# A nanobody against a bacterial DUF5615 domain-containing protein

Target sequence: MRFKVDENLPSELVGDLHAVGHQAETVLEEGLVGSPDPTILERVKREGRILLTMDRGIADVRAYPPEHYPGIVLFRPRTSGRGTVLAFIRHHLPAVLQTDLAGHLLVISERSIRIR

Starting nanobody (VHH): QVQLVESGGGSVQAGGSLRLSCAASGKTSSINTVGWFRQAPGKEREGVAALNRKFGFTYYADSVKGRFTVSLDNAKNTVYLQMNSLKPEDTALYYCAATTRNVIVDLEDDAYNYWGQGTQVTVSA

A model of the two together, with the target as the first chain:
Amino acid sequence: MRFKVDENLPSELVGDLHAVGHQAETVLEEGLVGSPDPTILERVKREGRILLTMDRGIADVRAYPPEHYPGIVLFRPRTSGRGTVLAFIRHHLPAVLQTDLAGHLLVISERSIRIR
Amino acid sequence: QVQLVESGGGSVQAGGSLRLSCAASGKTSSINTVGWFRQAPGKEREGVAALNRKFGFTYYADSVKGRFTVSLDNAKNTVYLQMNSLKPEDTALYYCAATTRNVIVDLEDDAYNYWGQGTQVTVSA
Repeated sequence: MRFKVDENLPSELVGDLHAVGHQAETVLEEGLVGSPDPTILERVKREGRILLTMDRGIADVRAYPPEHYPGIVLFRPRTSGRGTVLAFIRHHLPAVLQTDLAGHLLVISERSIRIR
Repeated sequence: QVQLVESGGGSVQAGGSLRLSCAASGKTSSINTVGWFRQAPGKEREGVAALNRKFGFTYYADSVKGRFTVSLDNAKNTVYLQMNSLKPEDTALYYCAATTRNVIVDLEDDAYNYWGQGTQVTVSA
């Protein structure tokens, strides 16, 4: 799988994904810092990358129908502390890696994992 | 149609253990996820644990994490809830629930469309 790690996510996730045999880049590593949300979505569509994000605006299926993208994963942790966010995402990586994400939005919270 | 039957409830002293069983019958191949819920008198029903059948992924409520374990026996179409280090606040009617909807795991009861009748767990101080 090939991933794009959004700028508000811990950059350690790139190394975590590489360690299990997947490709990953952050927005910072490829020079997309400060890009508007629609530009990031156009970029991941063109690159064929699954977007990992905490941006709830991308989860609006009417504005960004998931079927047009290679996969979008929205993380919704209760807190925004960097260490707790990293632990939350690491705990859920197996669900991300085992799900067929192409054309889907995966929403991960502390009480549910749903696919749209 | 899916039918769910819970068993294994009973009375136990604090610190003890119980294992609940949820036997599924009917069109069980359509079940994606099984959950355990509980309702104490005068309280709302709350999600306790959930398990996805395909991937084996599990969720636990914070109040039971580290003490309860959900597991699956596919050959028997049975889901278990092992409850260790039980506390008086674990006293409740425990329900097994299942969903055929597009849900991987969920502790919210609105995700589930099949429900058992419940089994009582009573933990004395």

The site combines a target helix around A95 and Q98 with a loop and strand running from E110 to I115. The binder's CDR3 lies along that strand, pairing backbone to backbone, while CDR2 sits alongside. Numbering is sequential along each chain, not an antibody scheme.

Every structure and outcome here is a model's prediction, not an experimental result. Each variant is compared with its parent, the best design so far, and all mutations are in the binder.

## The CDR3 strand and neighbouring CDR2

How would you categorise F57L+V105L: affinity-enhancing, affinity-reducing or neutral? It is predicted to reduce affinity. In the parent, CDR2's F57 grazes target A95, while CDR3's V105 rests against target I113 and hydrogen-bonds to its backbone. The variant cannot be placed reliably. Leucine lacks valine's strand-favouring β-branch, which may matter, but either mutation could be responsible.

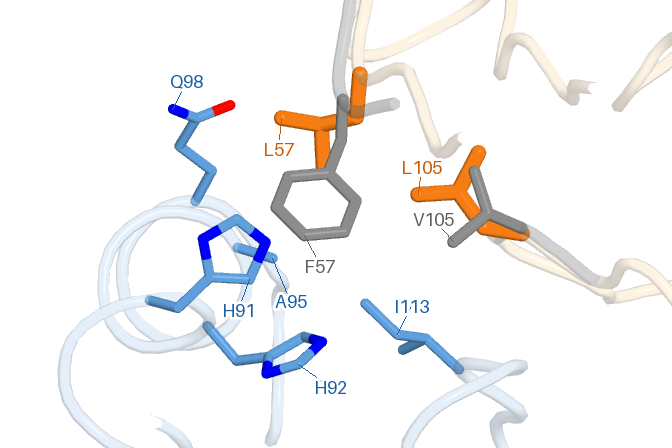
F57L+V105L near target A95, Q98 and I113, with old side chains gray, new ones orange and target residues blue. Here and below, any dashes link polar atoms that lie close in one sampled model; only those that persist from model to model count as bonds in the text.

Suppose your budget covers only variants that improve binding: does D106N+E108N qualify? It doesn't; predicted binding goes down. Binder D106 touches target S112 and forms a salt bridge with target R114, while binder E108 pairs with target R111. Neutralising both acids plausibly weakens attraction to these arginines, though no dependable pose emerges to confirm it.

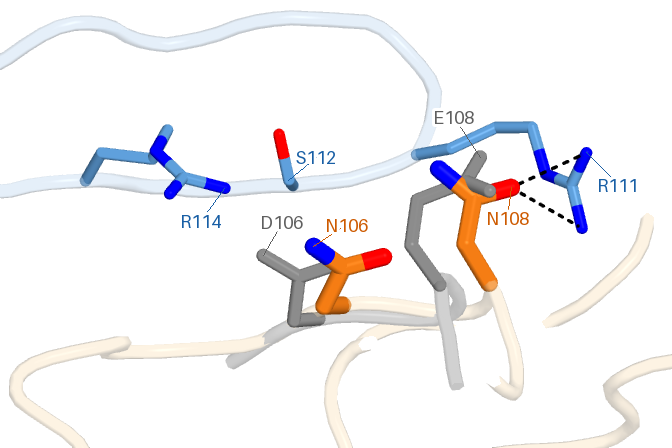
D106N+E108N beside target R111, S112 and R114.

What is the net effect of altering the parent to F55K+V105N? A large predicted loss in binding. CDR2's F55 only brushes target Q98, whereas V105 belongs to the strand pairing. The new arrangement is uncertain. Asparagine's low preference for strands is one possible cause, and the added charge on CDR2 is another.

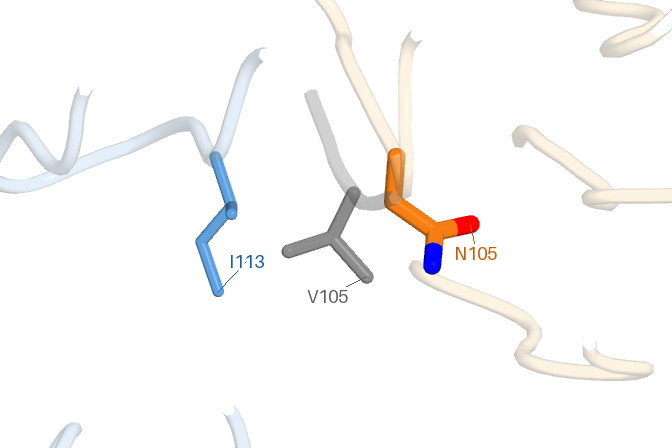
V105N beside target I113.

Were the binder to carry Y59H+I104M, how would it fare? Likely worse than the parent. CDR2's Y59 leans on target E110 and R111, and CDR3's I104 meets target I113 through both packing and a backbone hydrogen bond. The model finds no convincing complex. Flexible methionine may brace the strand less well than isoleucine, although the histidine could also contribute.

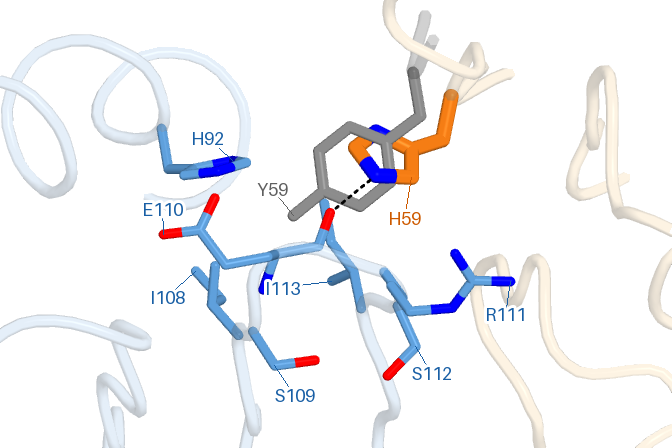
Y59H among target H92, E110, R111 and I113.

## The acidic end of CDR3

It may be a basic question, but what does L107Q+E108D do to affinity? It reduces it, according to the prediction. Binder L107 holds target R111 through backbone hydrogen bonds, next to E108's salt bridge. Aspartate keeps the charge but shortens the reach, and glutamine replaces a hydrophobic side chain. With the pose unresolved, neither explanation can be singled out.

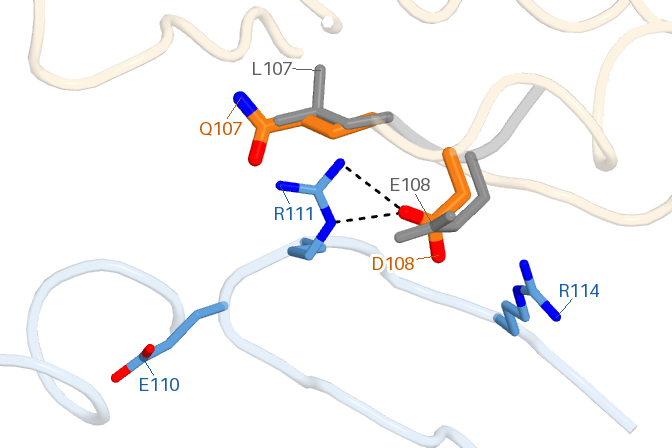
L107Q+E108D near target E110, R111 and R114.

How would you evaluate F57M+D110H: better binder, worse binder or equivalent? Worse, by computation. F57 sits lightly against target A95, and binder D110 forms a salt bridge with target R114. The variant's placement is unreliable, but mostly neutral histidine would be a poor substitute for that acid, and methionine gives up the aromatic ring.

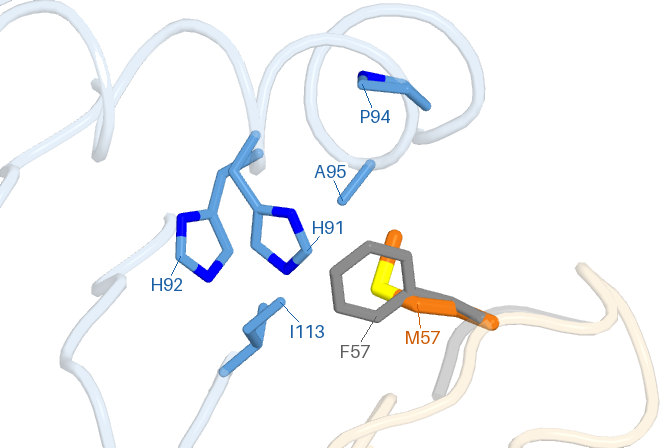
F57M laid onto the parent's pose, near target H92, P94 and A95.

Which category fits N102F+E108K: enhancing, reducing or neutral? It is expected to be affinity-reducing. CDR3's N102 touches target I115 and hydrogen-bonds to its backbone. Phenylalanine adds bulk there, while lysine puts a positive charge where E108 pairs with target R111. Repulsion is a reasonable guess, though the model settles on no clear pose.

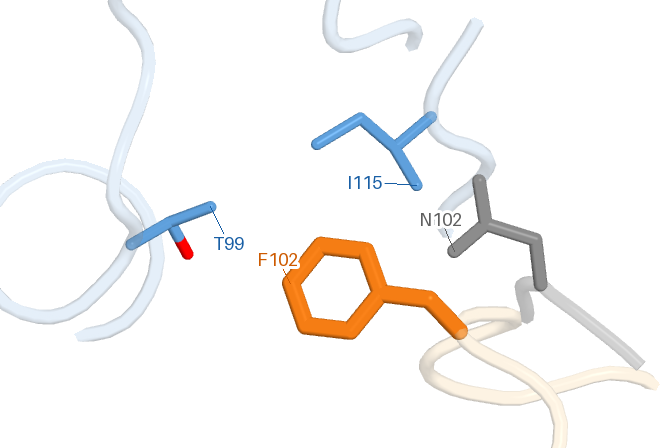
N102F near target T99 and I115.

## CDR2 and the middle of CDR3

If only improved binders are worth making, does F55L+D106S qualify? It does; predicted binding goes up sharply. L55 remains peripheral, skimming target Q98 and T99. Binder S106 gives up aspartate's salt bridge with target R114 but hydrogen-bonds to target S112, a fitting partner for a small hydroxyl.

Nearby, binder E108 switches its salt bridge from target R111 to R114, F57 settles against target P94, and N102 loses its original hydrogen bond to target I115. Serine may free R114 for E108, though neither mutation is tested alone. This variant becomes the parent.

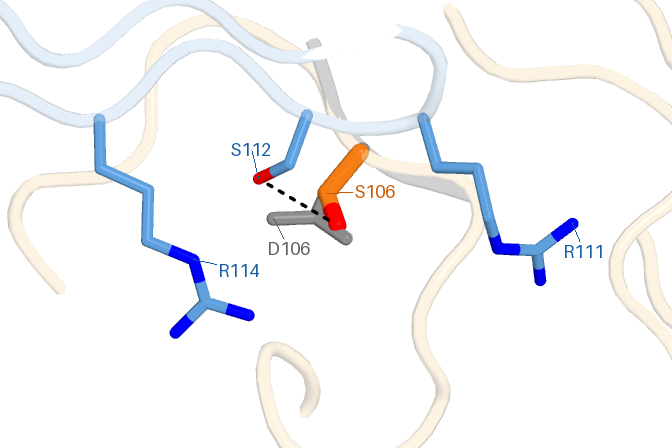
D106S beside target R111, S112 and R114.

What net change in binding follows from Y59N+V105E? A large predicted gain. In this parent, Y59 contacts target H92, R111, S112 and I113, and hydrogen-bonds to H92 and the backbone of S109. The smaller N59 trades all that for a hydrogen bond to the backbone of target E110. Binder E105 keeps valine's backbone pairing and packing with target I113, so β-branching is not required here.

Binder V103 now reaches target R114 and I104 reaches target T99, while E108 leaves target R111. Removing the bulky ring may let CDR3 seat differently, and glutamate may suit the arginine-rich surroundings, but their contributions are not separated. Both mutations carry forward into the new parent.

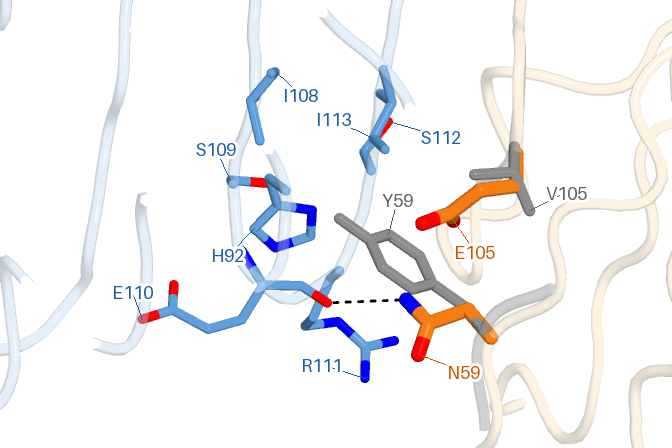
Y59N+V105E near target H92, E110, R111 and I113.

## CDR3 near target I115

How would a binder carrying V103T+I104L fare against this parent? Likely far worse. V103 lies against target R114, and I104 nestles among target T99, I113 and I115. Threonine adds polarity and leucine moves a branch point. No trustworthy pose results, which suggests that this hydrophobic fit is sensitive to small changes at one position or both.

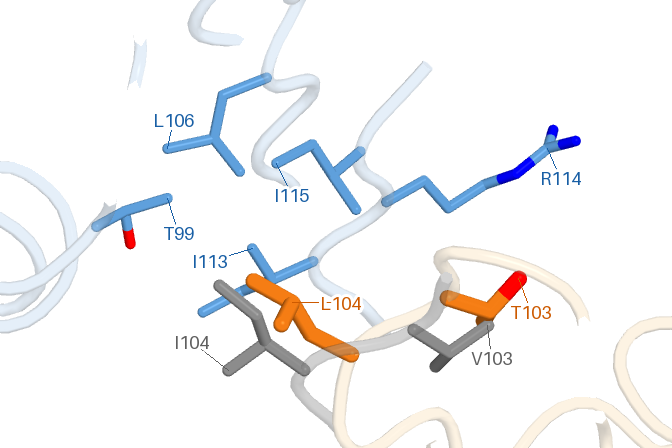
V103T+I104L near target T99, I113, R114 and I115.

Put simply, what does N102W+D110E do to affinity? It is predicted to reduce it greatly. W102 retains the packing and backbone pairing that this parent's N102 has with target I115, and binder E110 retains the salt bridge to target R114. However, binder V103 loses contact with R114, and binder E108 no longer rests on target S112. The larger side chains may displace their neighbours while keeping their own partners.

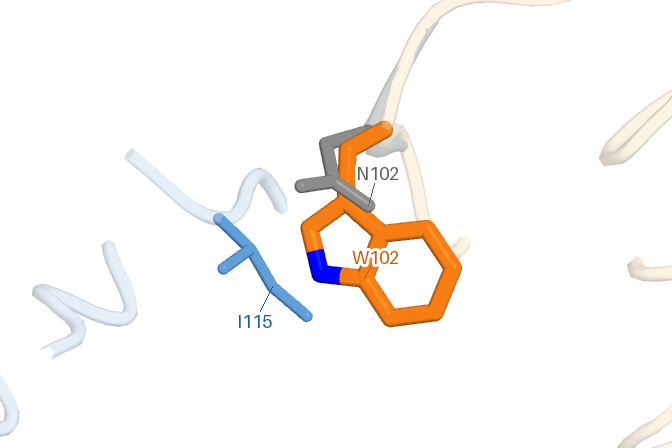
N102W beside target I115.

Is F57L+N102F a better binder, a worse one or equivalent? Much worse, in the prediction. F57 now spans target P94, A95 and Q98, whereas leucine reaches only A95. F102 preserves the contacts with target I115, yet binder V103 and I104 lose target R114 and T99, respectively. Reduced helix coverage may contribute, and the V103 contact again disappears in a variant with an aromatic at 102.

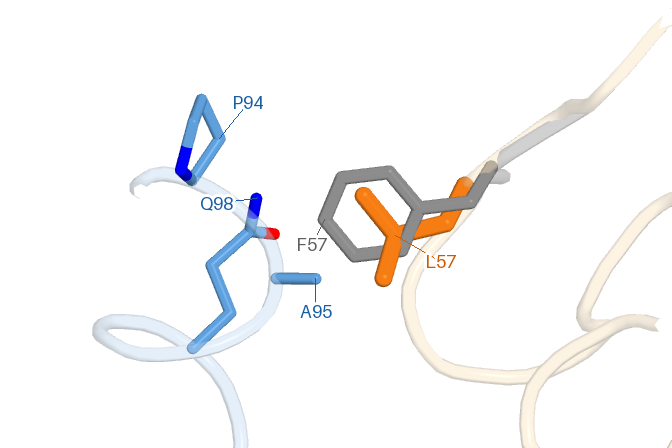
F57L against target P94, A95 and Q98.

Would you class N102K+S106G as enhancing, reducing or neutral? The model makes it strongly affinity-reducing. Lysine replaces the compact N102 at target I115, bringing positive charge toward an arginine-bearing strand. Glycine removes the hydroxyl that bonds to target S112 and loosens the backbone. Either could explain why the variant has no well-defined placement.

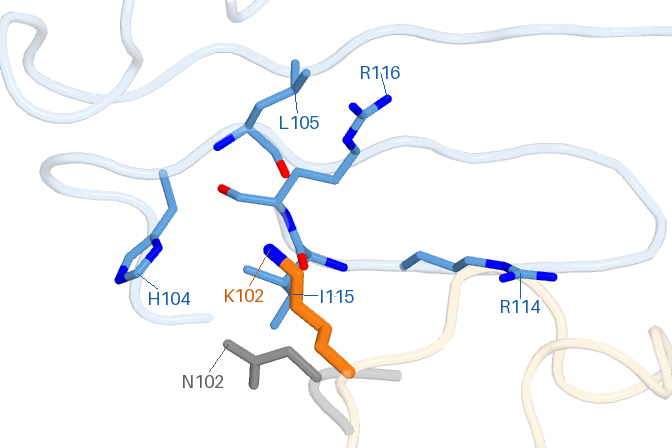
N102K laid onto the parent's pose, near target R114, I115 and R116.

## Around target S112

With funds only for gains in binding, does E105S+D110Q make the cut? It doesn't; computed binding falls steeply. Binder E105 lies against target I113, and binder D110 pairs with target R114. Serine offers less packing surface, and glutamine cannot form a salt bridge. The pose is uncertain, but losing both acids probably suits this basic surface poorly.

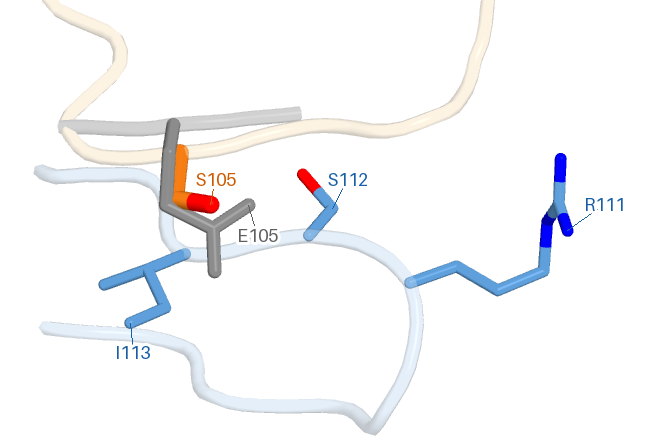
E105S near target R111, S112 and I113.

What is the overall effect on binding of S106L+L107D? A large net loss is predicted. Leucine cannot supply serine's side-chain hydrogen bond to target S112 and may crowd it. L107 binds target R111 through its backbone, which aspartate could do in principle, yet no reliable complex forms in the model. An acid near an arginine does not guarantee a gain.

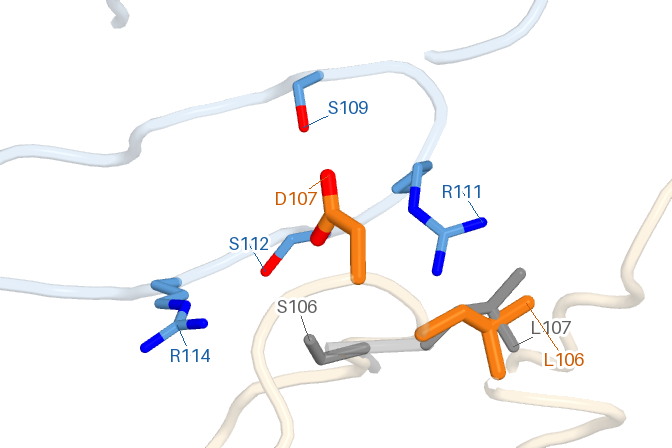
S106L+L107D laid onto the parent's pose, near target R111, S112 and R114.

And if the binder carried N59P+S106L, how would it compare? Likely far worse than the parent. Proline cannot donate a hydrogen bond to the backbone of target E110 as N59 does, and may distort CDR2. Leucine again removes the hydroxyl facing target S112. The model cannot position this variant with confidence; S106L is a suspect in both variants carrying it, but is never isolated.

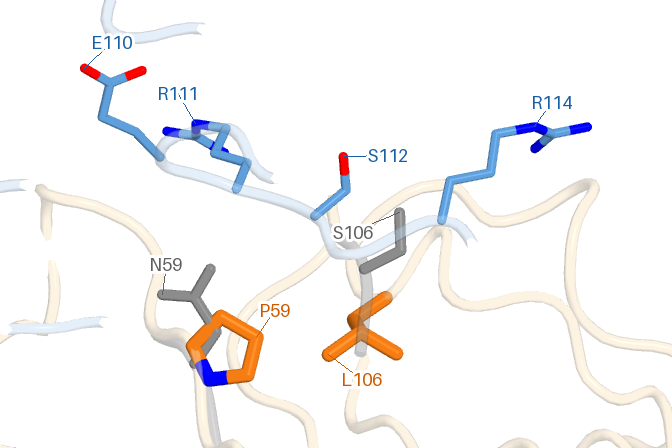
N59P+S106L near target E110, R111, S112 and R114.

## What this target wants

The best design carries F55L+Y59N+V105E+D106S. It is predicted to bind far better than the start, with a confidently modelled interface.

Its sequence: QVQLVESGGGSVQAGGSLRLSCAASGKTSSINTVGWFRQAPGKEREGVAALNRKLGFTNYADSVKGRFTVSLDNAKNTVYLQMNSLKPEDTALYYCAATTRNVIESLEDDAYNYWGQGTQVTVSA

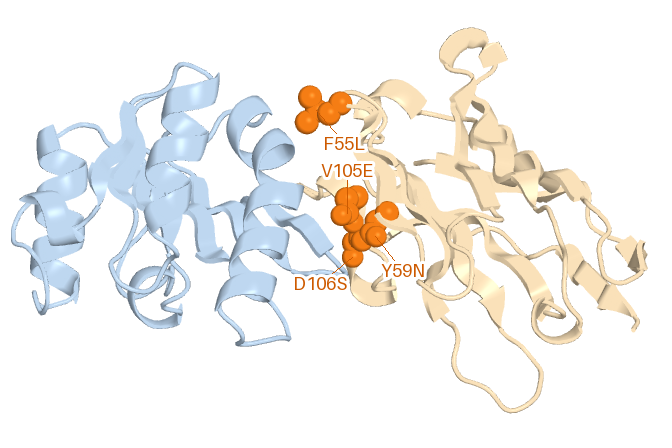
The whole final complex, with the target pale blue, the binder pale orange and side chains that differ from the start as orange spheres.

The predictions favor a CDR3 whose backbone pairs with target I115, I113 and R111, through binder N102, I104, E105 and L107. Along it, they favor compact asparagine at 102, β-branched hydrophobic residues at 103 and 104, glutamate at 105, and a small hydroxyl at 106 facing target S112. Binder E108 and D110 supply acids for target R114. In CDR2, aromatic F57 covers the target helix and N59 offers a hydrogen bond to the target loop, while position 55 stays peripheral.

The predictions disfavor variants with bulky or positive residues at binder 102, reshaped side chains at 103 and 104, leucine or glycine at 106, polar replacements for L107, proline at 59, or loss of the ring at 57 or the acids at 108 and 110. Because every variant pairs its mutations, each single-position preference remains an inference.